A nanobody against a Brevundimonas BLUF domain protein

The surface this nanobody covers, on a BLUF domain-containing protein from Brevundimonas, is built around the end of a helix, the loop that follows it and the strand that comes next, with a segment near the N-terminus alongside. It offers a mix of hydrophobic side chains, charged groups and accessible backbone. All the structures described here, and every gain, loss or lack of effect, are estimates from computation rather than measurements.

The target sequence is: MLYRVIYAAEALGATGTSVLSLAQILGVSERNNARDEITSRMLIHAGQVLQAAEGQRGDLDRLQKRLMADPRLGDLRILSDRPIISRSFTETMGLRRLSRGVADAVLAGRPLWELSPSQAEALLDDSSQPLSAVA

The starting nanobody is: EVQLVESGGGLVQPGGSLRLSCTTSTSLSNIIMNGWYRQAPGKQRELVASITSDGTTAYADSMKGRFTISRDNARNTVFLEMNNLTTEDTAVYYCNAKVLESPTYQPSYWGQGTQVTVSS

Structure prediction before any mutation:
Amino acid sequence: MLYRVIYAAEALGATGTSVLSLAQILGVSERNNARDEITSRMLIHAGQVLQAAEGQRGDLDRLQKRLMADPRLGDLRILSDRPIISRSFTETMGLRRLSRGVADAVLAGRPLWELSPSQAEALLDDSSQPLSAVA
Amino acid sequence: EVQLVESGGGLVQPGGSLRLSCTTSTSLSNIIMNGWYRQAPGKQRELVASITSDGTTAYADSMKGRFTISRDNARNTVFLEMNNLTTEDTAVYYCNAKVLESPTYQPSYWGQGTQVTVSS
Repeated sequence: MLYRVIYAAEALGATGTSVLSLAQILGVSERNNARDEITSRMLIHAGQVLQAAEGQRGDLDRLQKRLMADPRLGDLRILSDRPIISRSFTETMGLRRLSRGVADAVLAGRPLWELSPSQAEALLDDSSQPLSAVA
Repeated sequence: EVQLVESGGGLVQPGGSLRLSCTTSTSLSNIIMNGWYRQAPGKQRELVASITSDGTTAYADSMKGRFTISRDNARNTVFLEMNNLTTEDTAVYYCNAKVLESPTYQPSYWGQGTQVTVSS
């Protein structure tokens, strides 16, 4: 059975300045996700991370343990954990950033962890730019 | 709601040593991980060392062999012993504490920082 879990966290230290550093440091590298058959999308905003990850329960539980034990992440929260019928993401790690207009409209200065699960899913789907596509 | 206060910073010559202290407002038994981070001028904050409640430590590669993190539960204090300091170690050093508040929430708390300056 597939699940989707949504995490929010603060990126501590050097991870706040580079998308590549964030991916490498947060324990969601392409190799780890590919090995565990995890598809995911990560949204980055103002030193904060919002991530949805999809996979089998055991694999997602291992991911969660890595995230909770990472000294480079703070204020880690699980916003949603639910079963799904099919995957919404094709990438093992799809990196995104919020446009300024969407950040102002949706957040109005509030942190990402105050989003409802449905707001978080909408942001991960519609309102971000692929960071790898820009590079 | 955990408060952290760093101390022990100051001016030291290259090759010198310092011991930083971080006193917590809660028992260390309530803290699952402590860390030391640093931020040099114009740079982002970076991990220096971390220690779990069971005593497992980790260090950034550049600090390996020179720095030692430890906890003293009786004094609610976390230490960073810094040896063989170089000018590249000049930064504000911050203490951090991670608490497991619930199965779904792991908040972090920061101190205000203590300045370490390595200069001849």

Residues are numbered sequentially along each chain, not by an antibody scheme. At the outset, the nanobody's CDR3 runs along the target strand, with T104, Q106 and S108 using their backbones to hydrogen bond to target residues between D75 and I78. Nanobody K98 reaches the backbone of the preceding loop. Nanobody M33, L47 and S50 gather around target P71, while Y37 and W110 rest against target L12. Each step alters the working design, meaning the best one so far, and is compared with it.

The run begins with N30D, which leaves predicted binding about the same. This CDR1 position makes no lasting contact with the target as either asparagine or aspartate, so the new charge has no obvious partner to attract or repel. The working design keeps N30.

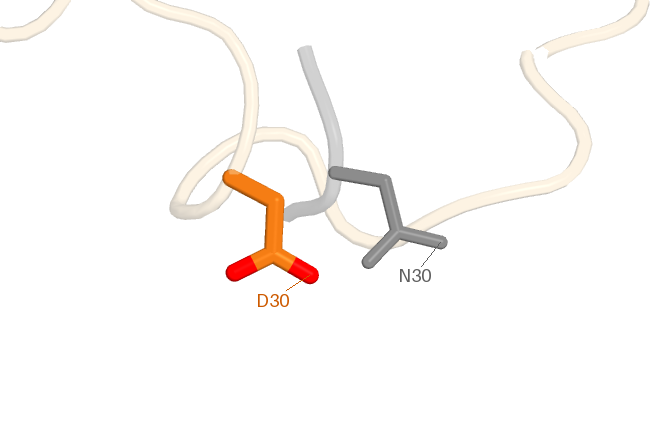
N30D, with no target residue near enough to draw; in the close-ups the old side chain is gray, the new one orange and target residues blue. Here and below, any dashes link polar atoms that lie close in one sampled model; the description keeps to bonds found in a majority of the models.

Q106R, in CDR3, makes the nanobody far less likely to bind, by the model. The glutamine lies against target M68 and hydrogen bonds to its backbone, while its own main chain pairs with target D75 and L76. With arginine, the model cannot place the nanobody reliably, so there are no new contacts to read. A long, charged side chain may be poorly suited to the greasy surface around M68. Q106 stays.

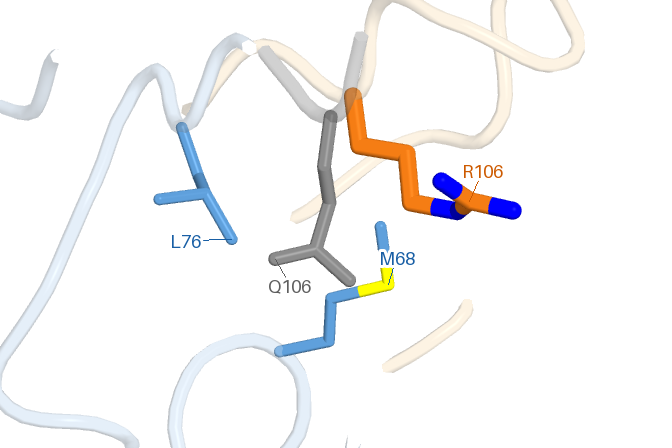
Q106R, with the variant laid onto the earlier design's pose, beside target M68 and L76.

At the neighboring position, P107E has little effect on predicted binding. The proline only grazes target D75, and the glutamate brings a like charge close to it. Nanobody Q106 gains a hydrogen bond to the D75 backbone, while K98 loses its bond to the target D70 backbone and Y105 no longer lies against D75. These gains and losses may roughly cancel, and the change is not kept.

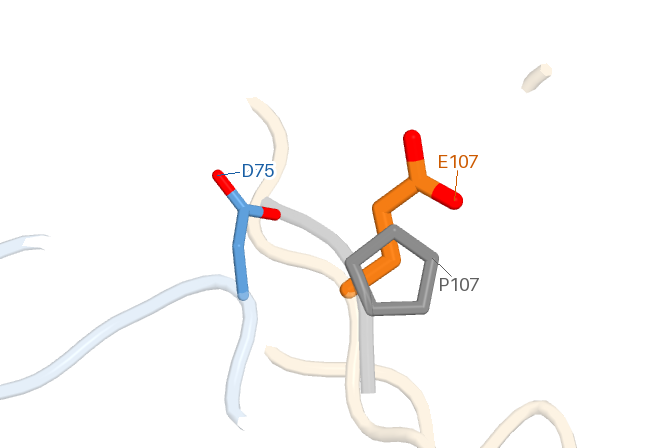
P107E beside target D75.

The double change N96Q/T104D is predicted to weaken binding greatly. Nanobody N96 has only a glancing contact with target L12, whereas T104 both pairs with the backbone of target I78 and rests on its side chain. The variant has no dependable pose. Putting a carboxylate against isoleucine is a plausible cause, but the longer side chain at 96 could also contribute, and this step cannot separate them. Both are dropped.

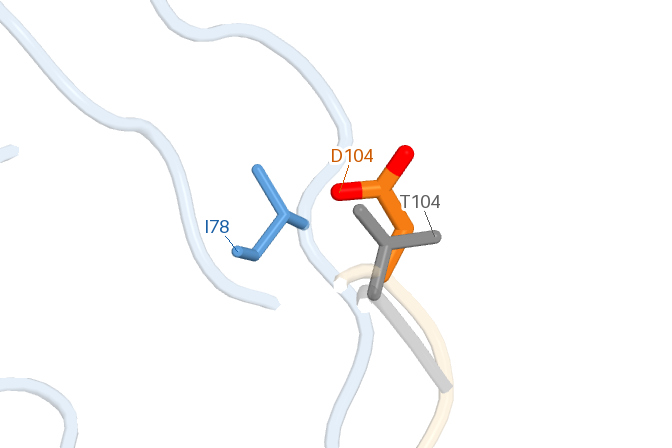
T104D, from the N96Q/T104D pair, beside target I78.

With S108R, the nanobody is much less likely to bind, by the model. The serine sits near the start of the target strand, where its backbone hydrogen bonds to target D75. Arginine might seem a natural partner for that aspartate, yet no convincing complex emerges. The likely difficulty is room, since the main chain here already lies close to the target. The serine remains.

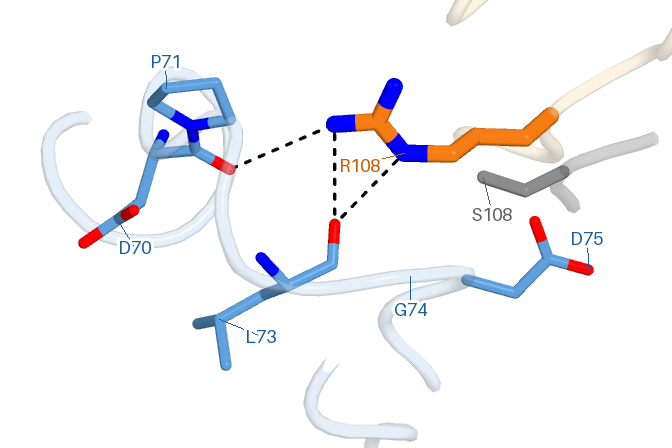
S108R with target D70, P71, L73, G74 and D75.

Next comes Y105I/S108K, and predicted binding weakens sharply. Nanobody Y105 lies across target D75 and R77 and hydrogen bonds to the arginine, while S108 supplies its backbone bond to D75. The model finds no trustworthy arrangement once both are replaced. Lysine may pose the same problem as arginine at 108, but an aromatic ring is removed at the same time, so neither change can take the blame alone. Neither is carried forward.

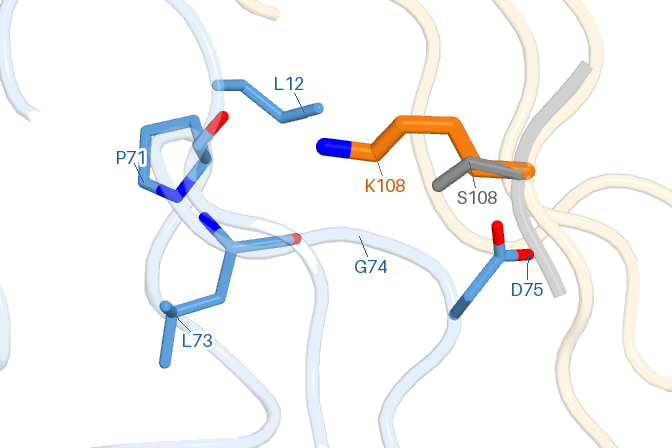
S108K, from the Y105I/S108K variant laid onto the earlier design's pose, with target L12, P71, L73, G74 and D75.

P107K is predicted to strengthen binding greatly. Like the proline, the lysine only brushes target D75. Elsewhere, nanobody Y105 gains a hydrogen bond to D75 and K98 loses the one to the target D70 backbone. These contacts do not explain so large an effect. A positive charge near the aspartate may help, although glutamate here carried no clear penalty, so simple charge matching is an incomplete account. K107 enters the working design.

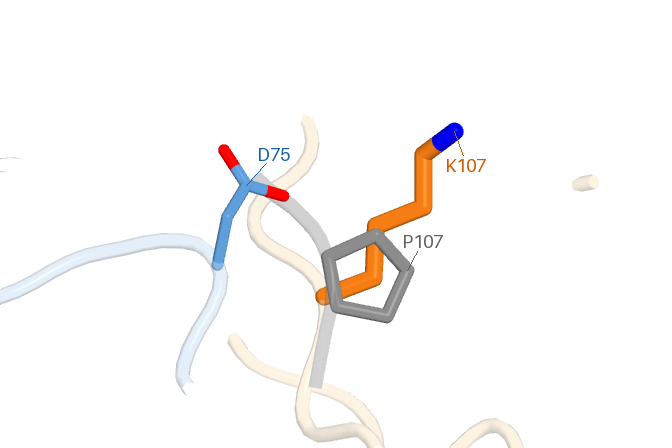
P107K beside target D75.

On that background, Q106W makes the nanobody more likely to bind, by the model. The glutamine's hydrogen bond to the target M68 backbone goes, but the main-chain pairing with target L76 survives, and the indole spreads over target Q64, M68, L76 and I78. Nanobody K98 also recovers its bond to target D70, and S108 settles against target G74. The site appears to reward a broad, mostly nonpolar side chain that bridges helix and strand, which would also fit the result with arginine. W106 is kept.

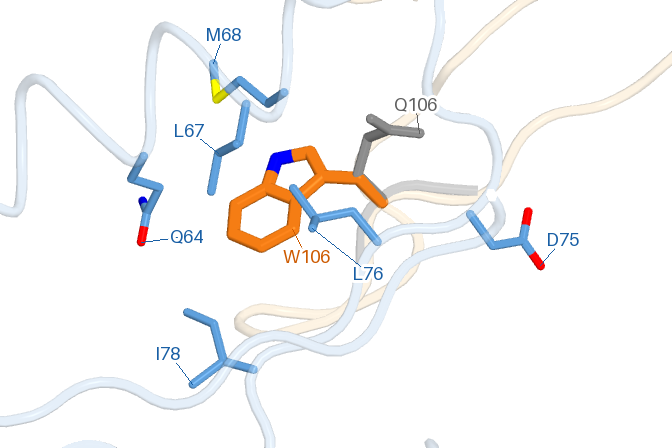
Q106W among target Q64, L67, M68, D75, L76 and I78.

The pair T52V/Y105F is predicted to strengthen binding. In CDR2, valine makes the same marginal contact with target A69 as threonine did. At 105, losing the hydroxyl removes the hydrogen bonds to target D75 and R77, but the ring still lies across both, and nanobody K98 adds a bond to the target G74 backbone. The tyrosine's hydrogen bonds thus seem dispensable, though the gain cannot be assigned to either change alone. Both join the working design.

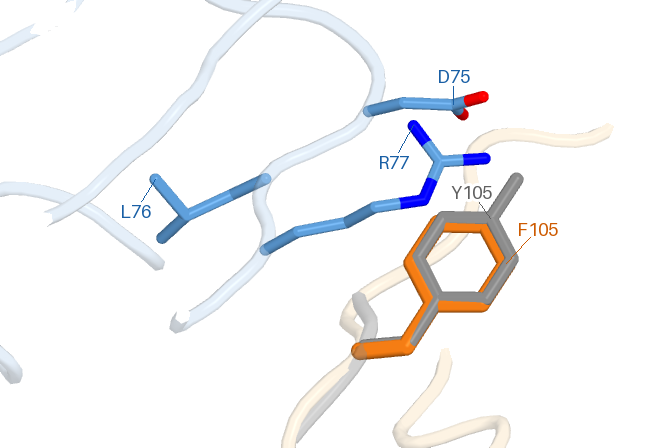
Y105F, from the T52V/Y105F pair, with target D75, L76 and R77.

S108H leaves the nanobody less likely to bind, by the model. Histidine keeps the serine's contacts with target G74 and D75 and adds hydrogen bonds to the backbone of target L73 and G74, while nanobody K107 forms a salt bridge with D75. However, nanobody K98 loses its bonds to target D70, L73 and G74. The larger side chain appears to compete with K98 for the same loop, another sign that space at 108 is limited. The working design retains serine.

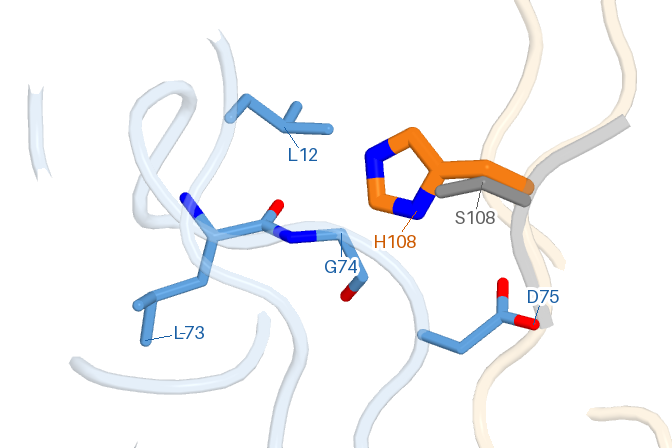
S108H with target L12, L73, G74 and D75.

Changing the ring to an acid, F105E, is predicted to weaken binding severely. Phenylalanine covers target D75 and R77, and with glutamate the model no longer settles on a reliable pose. Although glutamate could in principle pair with R77, it gives up the flat surface and brings negative charge toward D75, either of which may be costly. F105 stays.

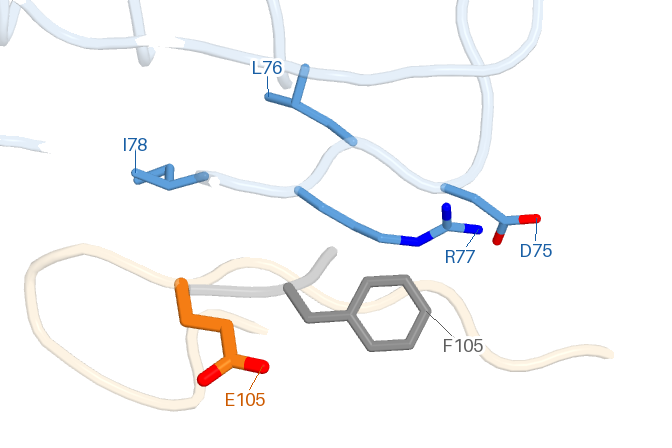
F105E with target D75, L76, R77 and I78.

F105I also weakens predicted binding, though less drastically. Isoleucine still rests on target R77 but no longer covers D75. Nanobody K98 loses its bond to target G74, and K107 gains a salt bridge with D75. Hydrophobicity alone seems insufficient here, as the branched side chain does not span both target residues the way either aromatic ring does. The change is set aside.

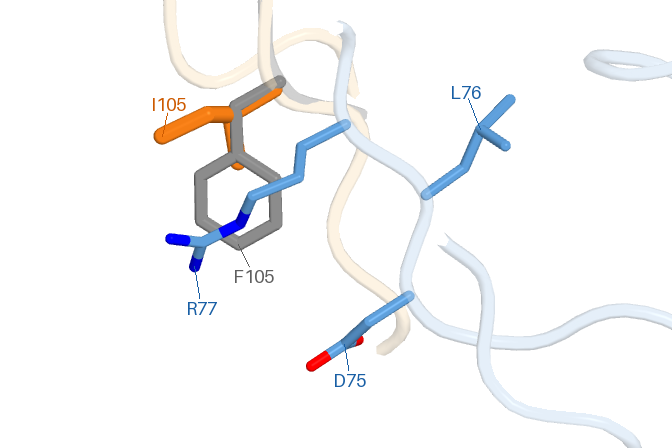
F105I with target D75, L76 and R77.

In CDR2, S50V makes the nanobody far less likely to bind, by the model. Serine sits snugly against target P71, whereas valine, despite being larger and greasier, hardly contacts it. Again K98 loses its bond to target G74 and K107 forms the salt bridge with D75. The branched side chain may disturb how the nanobody seats around the proline, although the modest contact differences do not fully account for the size of the loss. S50 is retained.

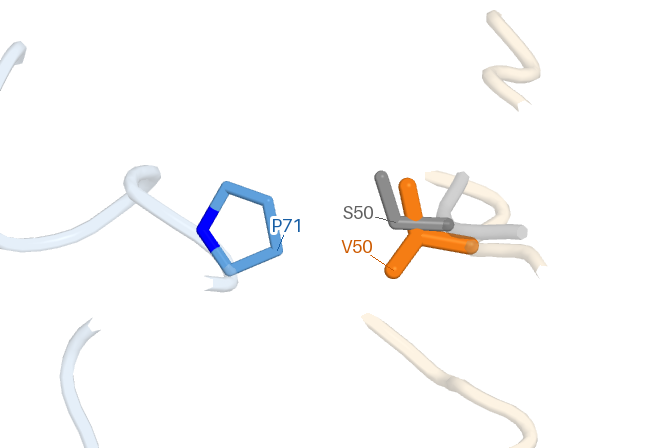
S50V beside target P71.

For S108P, the prediction is much weaker binding. Serine lies against target G74 and hydrogen bonds through its backbone to target D75, and the proline variant cannot be positioned with confidence. Proline has no amide hydrogen to donate and restricts the main chain, so it probably disrupts this close approach to the strand. It is not kept.

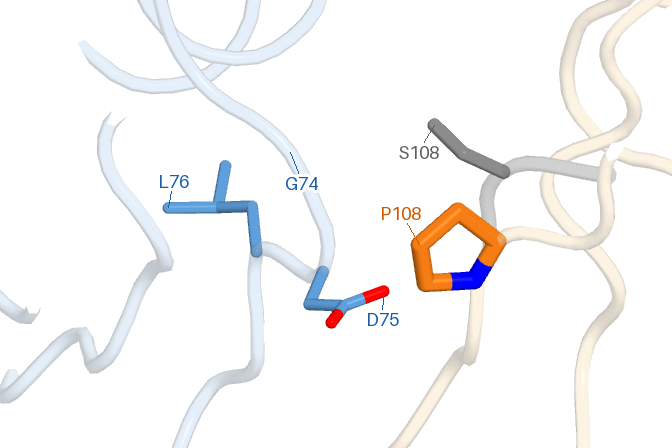
S108P with target G74, D75 and L76.

K107N is predicted to weaken binding greatly. The lysine makes only slight contact with target D75 in the working design, yet asparagine leaves the model without a credible complex. Position 107 appears to matter more than its contacts suggest, perhaps through longer-range electrostatics or the shape of CDR3. The lysine stays.

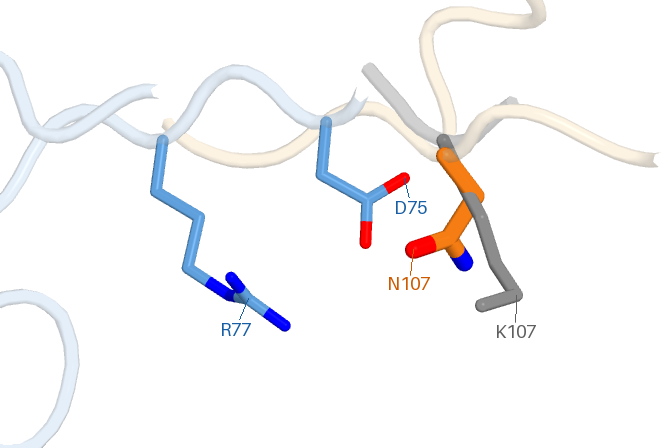
K107N, with the variant laid onto the earlier design's pose, near target D75 and R77.

The best design carries T52V/Y105F/Q106W/P107K. By the model, it is far more likely to bind than the starting nanobody, and its interface is predicted with confidence.

Its sequence is: EVQLVESGGGLVQPGGSLRLSCTTSTSLSNIIMNGWYRQAPGKQRELVASIVSDGTTAYADSMKGRFTISRDNARNTVFLEMNNLTTEDTAVYYCNAKVLESPTFWKSYWGQGTQVTVSS

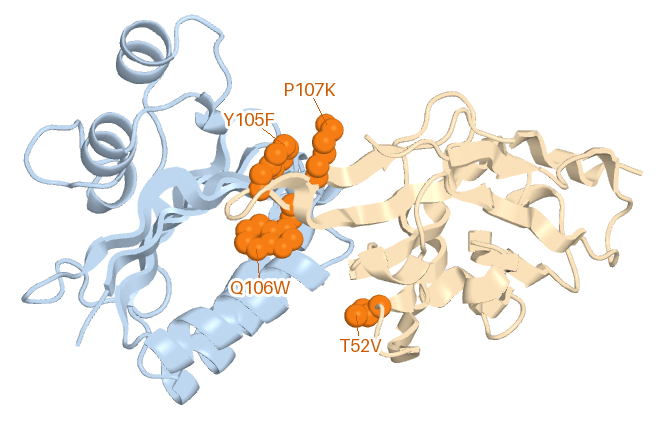
The whole final complex, with the target pale blue, the nanobody pale orange and the side chains that differ from the start as orange spheres.

For this target, the predictions favor a CDR3 that follows the G74 to I78 strand, making backbone hydrogen bonds from nanobody positions 104, 106 and 108. They favor an aromatic ring at 105 across target D75 and R77, and tryptophan at 106 over target Q64, M68, L76 and I78. Lysine is preferred at 107, though its salt bridge to D75 appears only in variants that fare worse and is no guide to success. Serine at 108 seems to leave room for K98, which bonds to the backbone of target M68, D70, L73 and G74. Around this core, nanobody M33, L47 and the small S50 cradle target P71, and Y37 and W110 cover target L12, though of these only position 50 is varied here.

The predictions argue against glutamate or isoleucine at 105, arginine at 106, asparagine at 107, bulky side chains or proline at 108, and valine at 50. Keeping N96 and T104 is the cautious choice, since replacing them together is predicted to be very costly.